# Shaping a helical minibinder against a PemK/MazF toxin

The target is a type II toxin-antitoxin system PemK/MazF family toxin from Companilactobacillus, possibly one domain of it: MIEQGAIIYIDFEPHSGHEMGGHDSKNGNIRRPMVVISNNRYNDQTGLVLGMGVTSNSKMLENNNLFVPFADQISGVKGMISTINFSCFDFDTRNGKVVGKVSEIVLNKLLKNANFILSNK

The starting binder has 88 residues: SLLKELEKLLKEFEKLAEKFKKSVLEGKSMYSEDVFKTLWDALMSHAEFENMAEQILKDPNVPKSKVKKVIKEMDKSMEKFEKFLASR

In silico complex, binder last:
Amino acid sequence: MIEQGAIIYIDFEPHSGHEMGGHDSKNGNIRRPMVVISNNRYNDQTGLVLGMGVTSNSKMLENNNLFVPFADQISGVKGMISTINFSCFDFDTRNGKVVGKVSEIVLNKLLKNANFILSNK
Amino acid sequence: SLLKELEKLLKEFEKLAEKFKKSVLEGKSMYSEDVFKTLWDALMSHAEFENMAEQILKDPNVPKSKVKKVIKEMDKSMEKFEKFLASR
Repeated sequence: MIEQGAIIYIDFEPHSGHEMGGHDSKNGNIRRPMVVISNNRYNDQTGLVLGMGVTSNSKMLENNNLFVPFADQISGVKGMISTINFSCFDFDTRNGKVVGKVSEIVLNKLLKNANFILSNK
Repeated sequence: SLLKELEKLLKEFEKLAEKFKKSVLEGKSMYSEDVFKTLWDALMSHAEFENMAEQILKDPNVPKSKVKKVIKEMDKSMEKFEKFLASR
């Protein structure tokens, strides 16, 4: 069962246009960490996950402020969660692997940004 | 208490990181790539200390020496970024 707030590695390729791709797809690394924001019931019943990719590219700071910094000591995953790269993936067919879970503080920031994106208010 | 000191310092670091972010993003046309990399380092440093502090607060058996070490390291990191902001 994939929990809300899970840190997962998943295949980000194929991707298109302005979609976030793999960490280093040019050199064959199609994997990227992401944080699952969809709730446990959705994840379990559909086999899908909704979430946000993690980047280590500092140049994103130049272009927007819709990111959430995070670090997870247990998994060793850290970086900026790009809340504008809000995507739906099939967990199994994209070779999903759970490696950790974000704190409630981080998750609440992600949910706030997701709600902002989904609402005209 | 030592845990209250940790929480207070983490809140001060959060305020420092937000001040840094606001200053850089509002003046971004005046800053070099090195300033944006320094902002990245400050935001990541705060996130790392936040995670460490959260683990400390969850663990009733954490040694006081470990908490003191985290406080000292956080103070040092904040001083580094305060000096950088003052030098602009």

The site spans a helical stretch of the target around S58, L61 and E62, strands carrying P69 to D72 and K78 to M80, and nearby Q73, S103 and I105. The binder lays its second helix across this surface. W40, L43, M44 and A47 pack in the middle, with F36 at one end and N51 and E54 toward the other.

All structures and binding effects here are computed, and none has been measured. Each design applies changes to the best binder so far, called the parent.

## What do F to K at position 36 and Q to N at position 55 do?

Predicted affinity is higher. F36 only packs against target E62, whereas lysine keeps that contact and adds a salt bridge, a natural match for an acidic neighbor. Farther along the second helix, N55 hydrogen bonds to target Q73, where Q55 has no lasting contact. Either may contribute, and both carry forward.

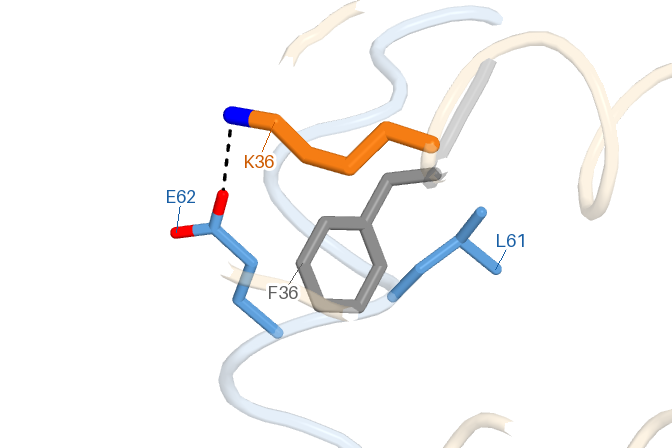
F to K at position 36 beside target L61 and E62, with the old side chain gray, the new one orange and target residues blue, as in all close-ups. Here and below, any dashes link polar atoms that lie close in one sampled model; only those that persist from model to model count as bonds in the text.

## How about K to M at position 21, N to F at 51, M to L at 52 and E to M at 54?

This design comes out behind in the prediction. Binder K21, in the first helix, loses its hydrogen bond to the backbone of target F67. F51 packs along target A71 to I74 but cannot make asparagine's bonds to that backbone. L52 only grazes target Q73, and M54 keeps target I105 while losing the bond to S103. The extra nonpolar surface apparently fails to repay these losses.

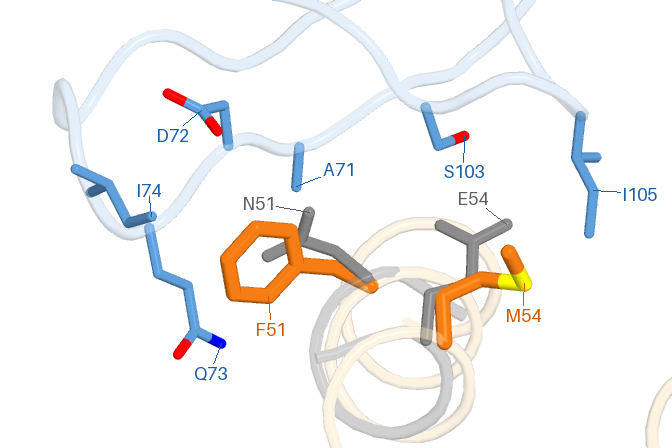
N to F at position 51 and E to M at 54, with target A71 to I74, S103 and I105.

## What follows from K to E at position 28 and E to M at position 48?

The predicted effect is strongly negative. In a binder loop, E28 gains contacts with target L61 to N63, and binder E18 picks up a salt bridge to target K109. M48 still packs on target A71 but gives up the salt bridge to K78. That loss, or a new negative charge near target E62, could matter, though the contacts do not clearly explain so large a drop.

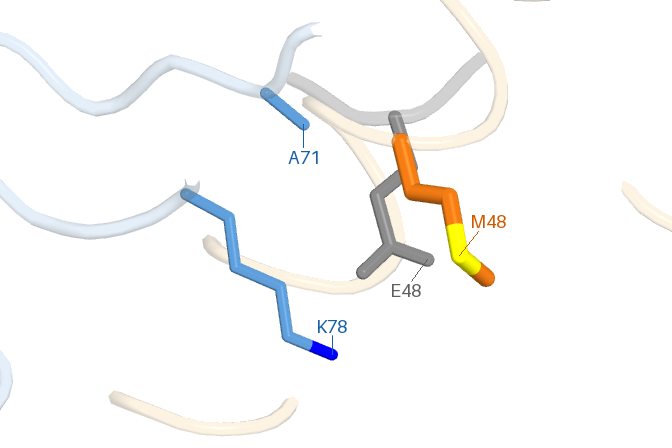
E to M at position 48, with target A71 and K78.

## What about L to V at position 25, L to H at 43, A to K at 47 and E to K at 50?

The calculation strongly disfavors this set and finds no reliable pose. In the parent, L25 hardly reaches the target, but L43 packs on target F67, P69 and M80, and A47 on P69 and F70. Polar or charged replacements plausibly suit that nonpolar patch poorly. Position 50 also turns from a salt-bridge partner of target K109 into a like charge.

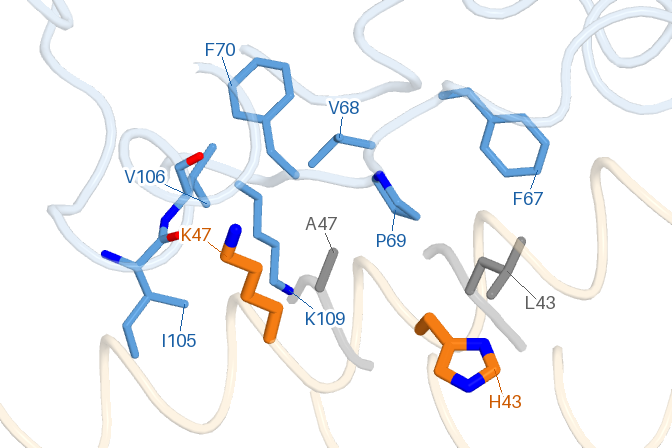
A to K at position 47 and L to H at 43, laid onto the parent's pose near target F67 to F70, I105 and K109.

## Where do W to Q at position 40, E to D at 50 and N to H at 55 lead?

They are expected to reduce affinity. W40's broad ring covers target S56, N57, S58, L61 and M80. Glutamine bonds to the S56 backbone but packs only on S58 and L61. The shorter D50 loses the salt bridge to target K109, and H55 trades a hydrogen bond to target Q73 for packing. Binder M52 and E54 lose contacts too, so the cost may be spread along the helix.

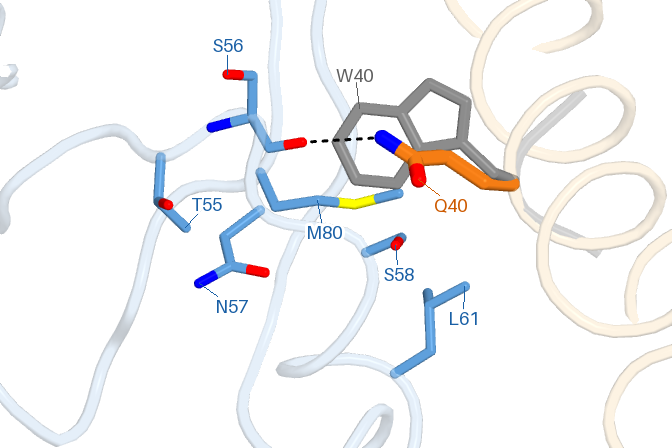
W to Q at position 40, with target T55 to S58, L61 and M80.

## What happens with K to F at position 36 and N to Q at position 51?

Predicted affinity is much lower. Restoring F36 removes the salt bridge to target E62. Glutamine offers the same amide as N51, one carbon farther out, yet it loses the backbone hydrogen bonds to target A71 and Q73 and merely brushes them. This suggests that length matters at 51 as well as polarity.

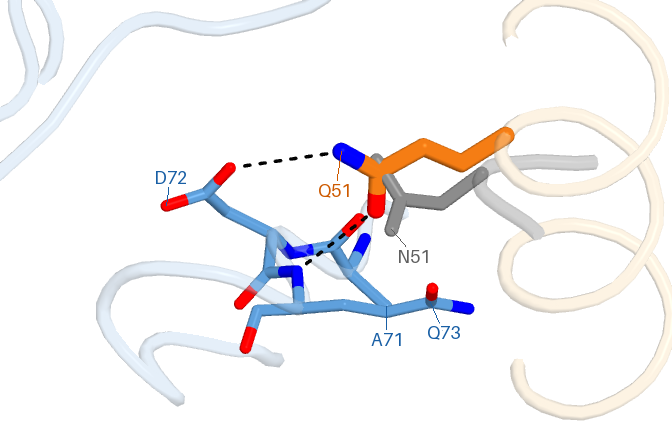
N to Q at position 51, with target A71, D72 and Q73.

## How do W to N at position 40, M to Y at 44 and N to I at 51 fare?

They fall far behind in the prediction, with no dependable placement on the target. Asparagine is much smaller than W40, and isoleucine lacks N51's hydrogen-bonding amide. M44 lies against target K78, G79 and M80, where a rigid ring may fit less easily than a flexible chain.

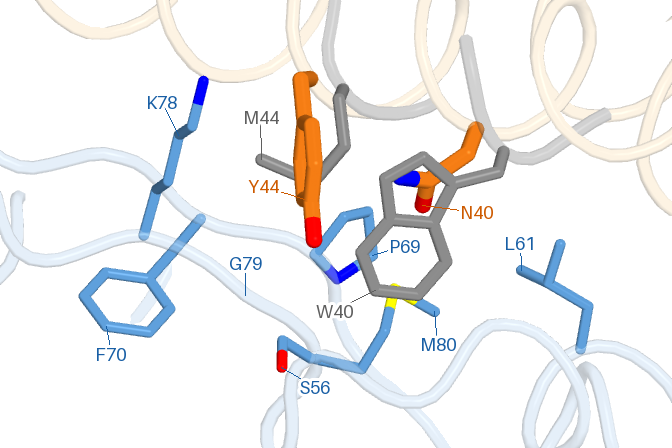
M to Y at position 44 and W to N at 40, with target S56, L61, P69 and K78 to M80.

## And M to W at position 44 with E to L at position 54?

This pair is heavily disfavored by the calculation, and the binding pose is uncertain. Tryptophan may be too bulky for methionine's place against the target's K78 to M80 strand. Leucine cannot make E54's hydrogen bond to target S103, but its share of the result is unknown.

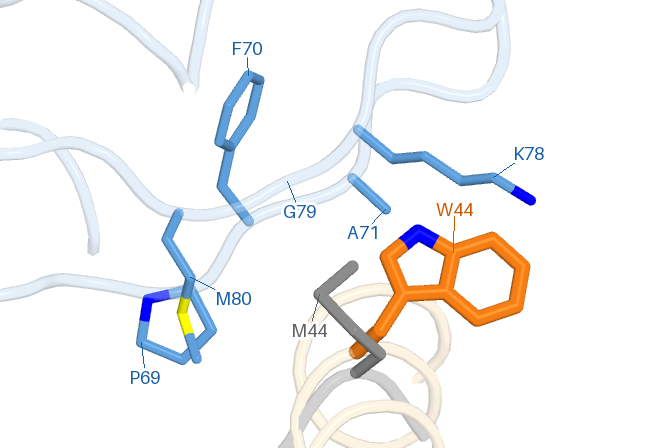
M to W at position 44, with target P69 to A71 and K78 to M80.

## What comes of L to R at position 25 and E to I at position 48?

The predicted effect is negative. R25 reaches from the first helix to hydrogen bond with target N65, which leucine scarcely contacts. I48 keeps the packing on target A71 but loses the salt bridge to K78, with no new contact in exchange. The added bond at the edge seems insufficient to offset the pair's costs.

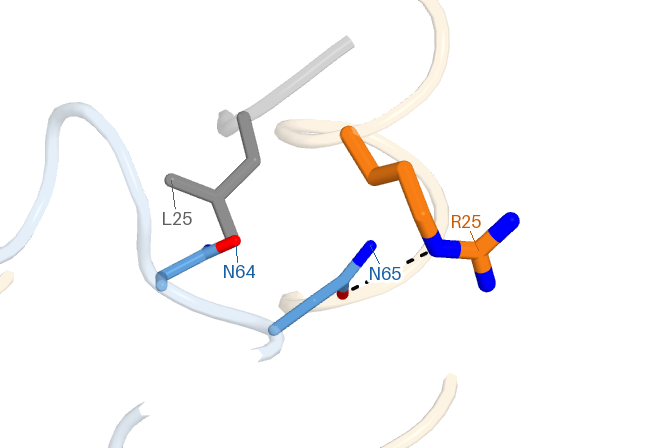
L to R at position 25 near target N64 and N65, with the old binder laid onto the new pose.

## What is the effect of L to I at position 43, E to M at 48 and E to K at 79?

Together they are expected to enhance affinity, and all three pass into the parent. M48 now spreads across target A71, D72 and Q73, where the earlier M48 packed only on A71. I43 makes fewer contacts than leucine, retaining target P69, while binder W40 gains target G79 and M44 gains P69. Binder K79, in the third helix, stays clear of the target.

The salt bridges from positions 36, 48 and 50 all disappear. Rearranged packing may compensate, and the value of M48 evidently depends on its company.

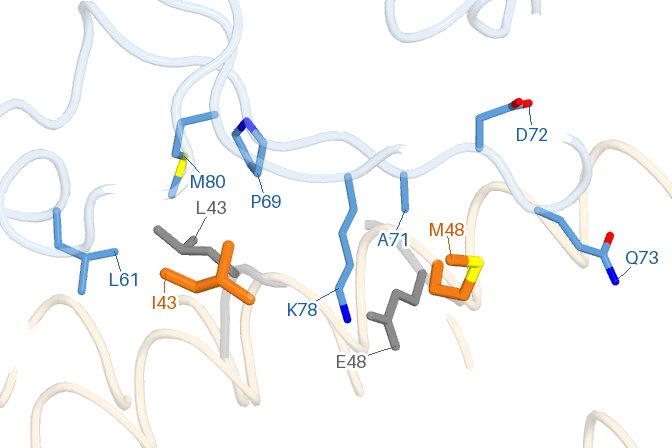
L to I at position 43 and E to M at 48, with target L61, P69, A71 to Q73, K78 and M80.

## What do K to R at position 36, N to S at 51, E to L at 54 and E to Q at 82 bring?

This design comes out ahead in the prediction and becomes the parent. K36 by now only skims target L61, whereas arginine hydrogen bonds to target S58 and packs on S58 and K59. The small S51 preserves the bond to the target's Q73 backbone, and binder A47 gains contact with target A71. L54 gives up target S103 but keeps I105, a good nonpolar match. Position 82 makes no steady contact either way. Arginine's reach is a plausible contributor, though no change is tested alone.

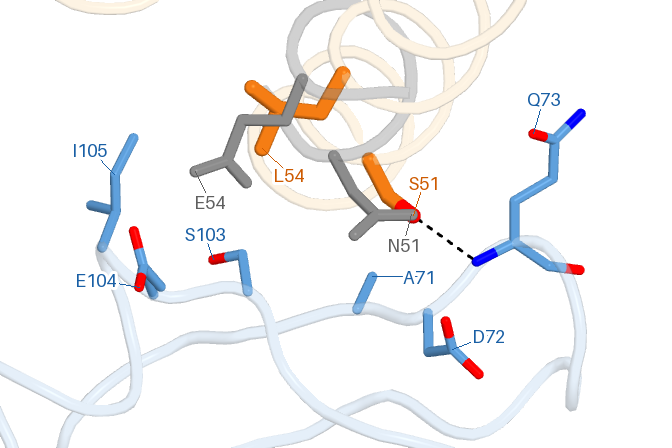
N to S at position 51 and E to L at 54, with target A71 to Q73 and S103 to I105.

## How does the binder take K to P at position 21 and R to Y at position 36?

Predicted affinity drops sharply, and no convincing pose emerges. Proline removes K21's hydrogen bond to target N64 and may distort the first helix, since it lacks a backbone NH. Tyrosine is stiffer than arginine and may not reproduce its fit against target S58 and K59.

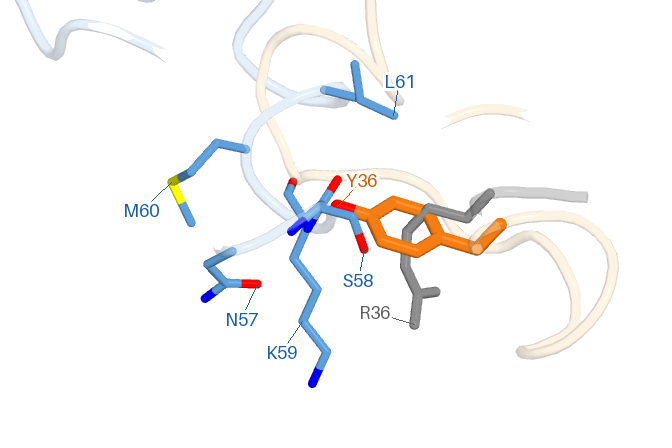
R to Y at position 36, laid onto the parent's pose beside target N57 to L61.

## What about R to S at position 36 and L to R at position 54?

The calculation puts this pair far behind, without a trustworthy pose. Serine can hydrogen bond, but is probably too short to reach target S58 from here. At the other end of the helix, arginine puts a charge where leucine meets the nonpolar target I105.

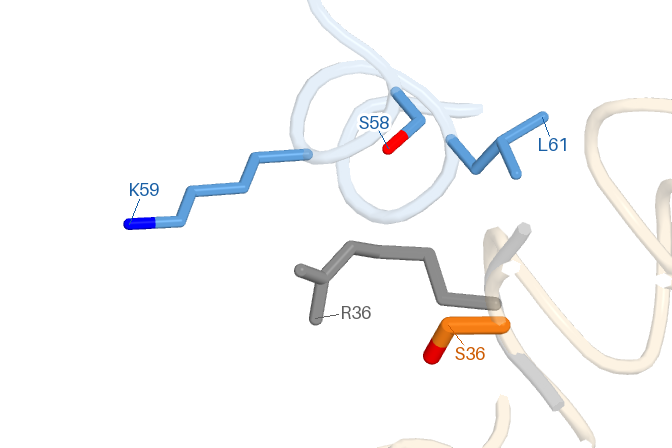
R to S at position 36, laid onto the parent's pose near target S58, K59 and L61.

## What results from R to F at position 36 and M to Q at position 44?

They are expected to reduce affinity greatly, and the complex is not confidently modelled. Phenylalanine cannot make arginine's bond to target S58. Glutamine is close to methionine in size but polar, so the spot against target P69, K78 and G79 may need nonpolar character as well as a slim shape.

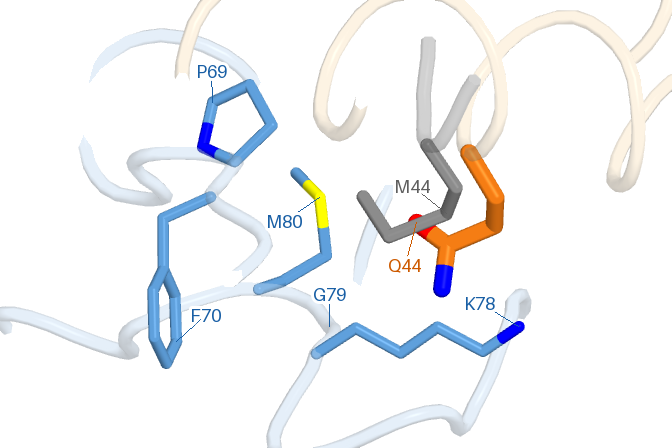
M to Q at position 44, with target P69, F70 and K78 to M80.

## How do L to Y at position 39 and L to G at position 54 compare with the parent?

Predicted affinity is lower. Y39 packs on target L61 just as leucine does, gaining no new partner. Glycine abandons target I105 and tends to destabilize helices. Binder K21 also loses its hydrogen bond to target N64.

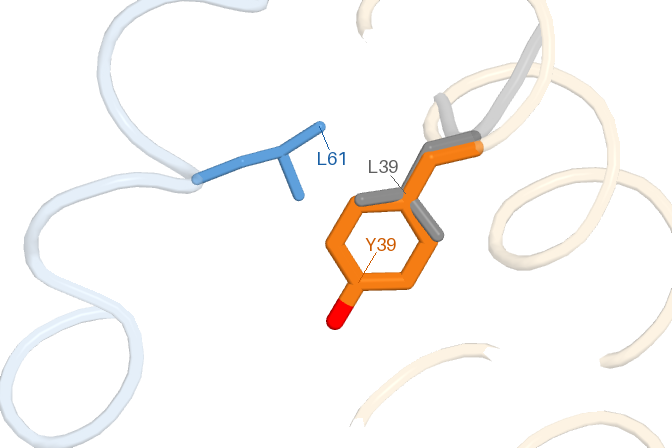
L to Y at position 39, beside target L61.

## What happens with M to Y at position 44 and A to D at position 47?

The predicted effect is strongly negative, leaving the pose unresolved. Tyrosine again brings a ring to methionine's place. A47 sits against target F70 and A71, where aspartate would probably bury a charge with no partner.

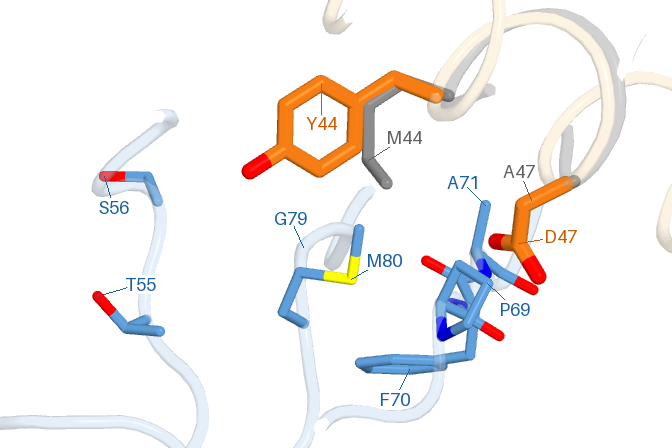
M to Y at position 44 and A to D at 47, laid onto the parent's pose near target P69 to A71, G79 and M80.

## Where do R to K at position 36 and L to A at position 54 leave the binder?

They leave it behind in the prediction. Lysine keeps the charge but loses target S58 and K59, only grazing L61, so charge alone does not seem to reproduce arginine's role. Alanine loses target I105 and makes just a glancing contact with S103.

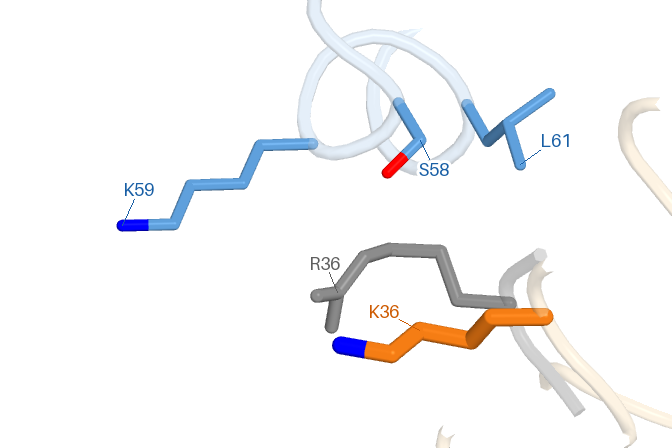
R to K at position 36, with target S58, K59 and L61.

## What of L to W at position 39, M to Y at 44, A to L at 47 and L to S at 54?

This set is strongly disfavored by the calculation and yields no reliable pose. Three side chains grow where the helix already meets target L61, P69 to A71 and G79, which may crowd the interface. Serine also removes the nonpolar partner of target I105.

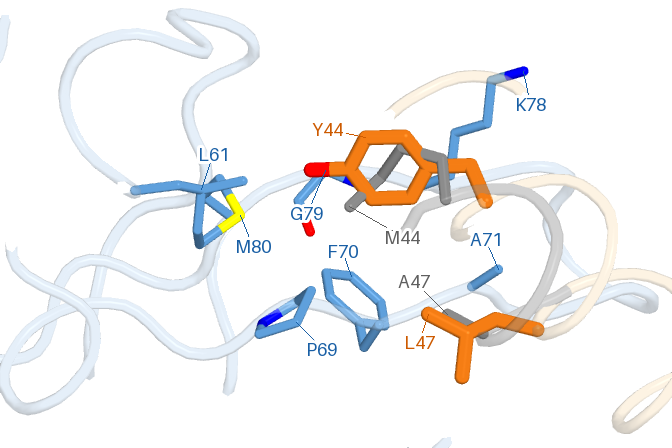
M to Y at position 44 and A to L at 47, with target L61, P69 to A71 and K78 to M80.

## What do A to L at position 47 and M to F at position 48 do?

They are expected to reduce affinity. L47 adds target P69 to its contacts, but binder I43 loses it. F48 keeps only target Q73, letting go of A71 and D72. The first helix gains packing around target L61 to N64 while K21 loses its hydrogen bond, suggesting that the larger side chains shift the binder.

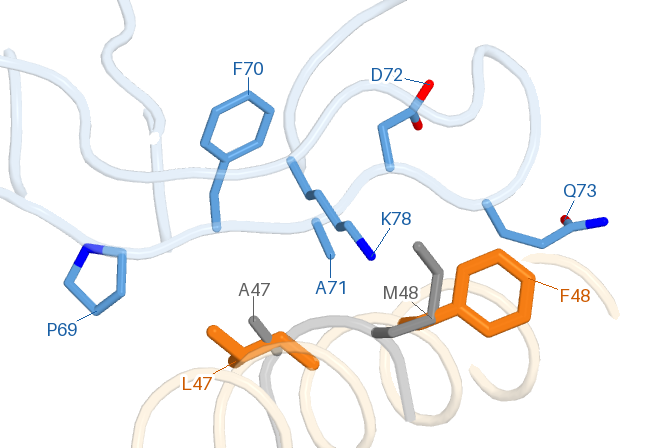
A to L at position 47 and M to F at 48, with target P69 to Q73 and K78.

## The best design and what this target wants

The best design carries R36, I43, M48, S51, L54, N55, K79 and Q82. It has a confidently modelled interface and comes out far ahead of the start in the prediction: SLLKELEKLLKEFEKLAEKFKKSVLEGKSMYSEDVRKTLWDAIMSHAMFESMALNILKDPNVPKSKVKKVIKEMDKSMKKFQKFLASR

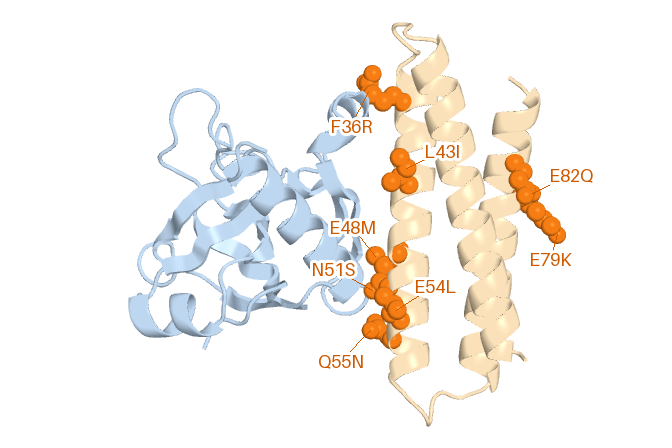
The final complex, with the target pale blue, the binder pale orange and side chains that differ from the start as orange spheres.

Changes always come in groups, so preferences at single positions are inferences. The predictions favor a closely fitted nonpolar center on the second helix: broad W40 over target S56 to S58, L61 and M80, aliphatic L39 and I43 against target L61 and P69, flexible M44 by target G79, and small A47 against target F70 and A71. M48 suits this setting when it extends along target A71 to Q73.

Around that center, they favor R36 reaching target S58, short polar side chains at 51 and 55 bonding to target Q73, and L54 against target I105. K21 adds a bond to target N64 from the first helix.

The predictions argue against shrinking W40, putting rings or glutamine at 44, enlarging or charging 47, and placing longer or nonpolar side chains at 51. Fit along the helix appears to matter more than keeping every salt bridge.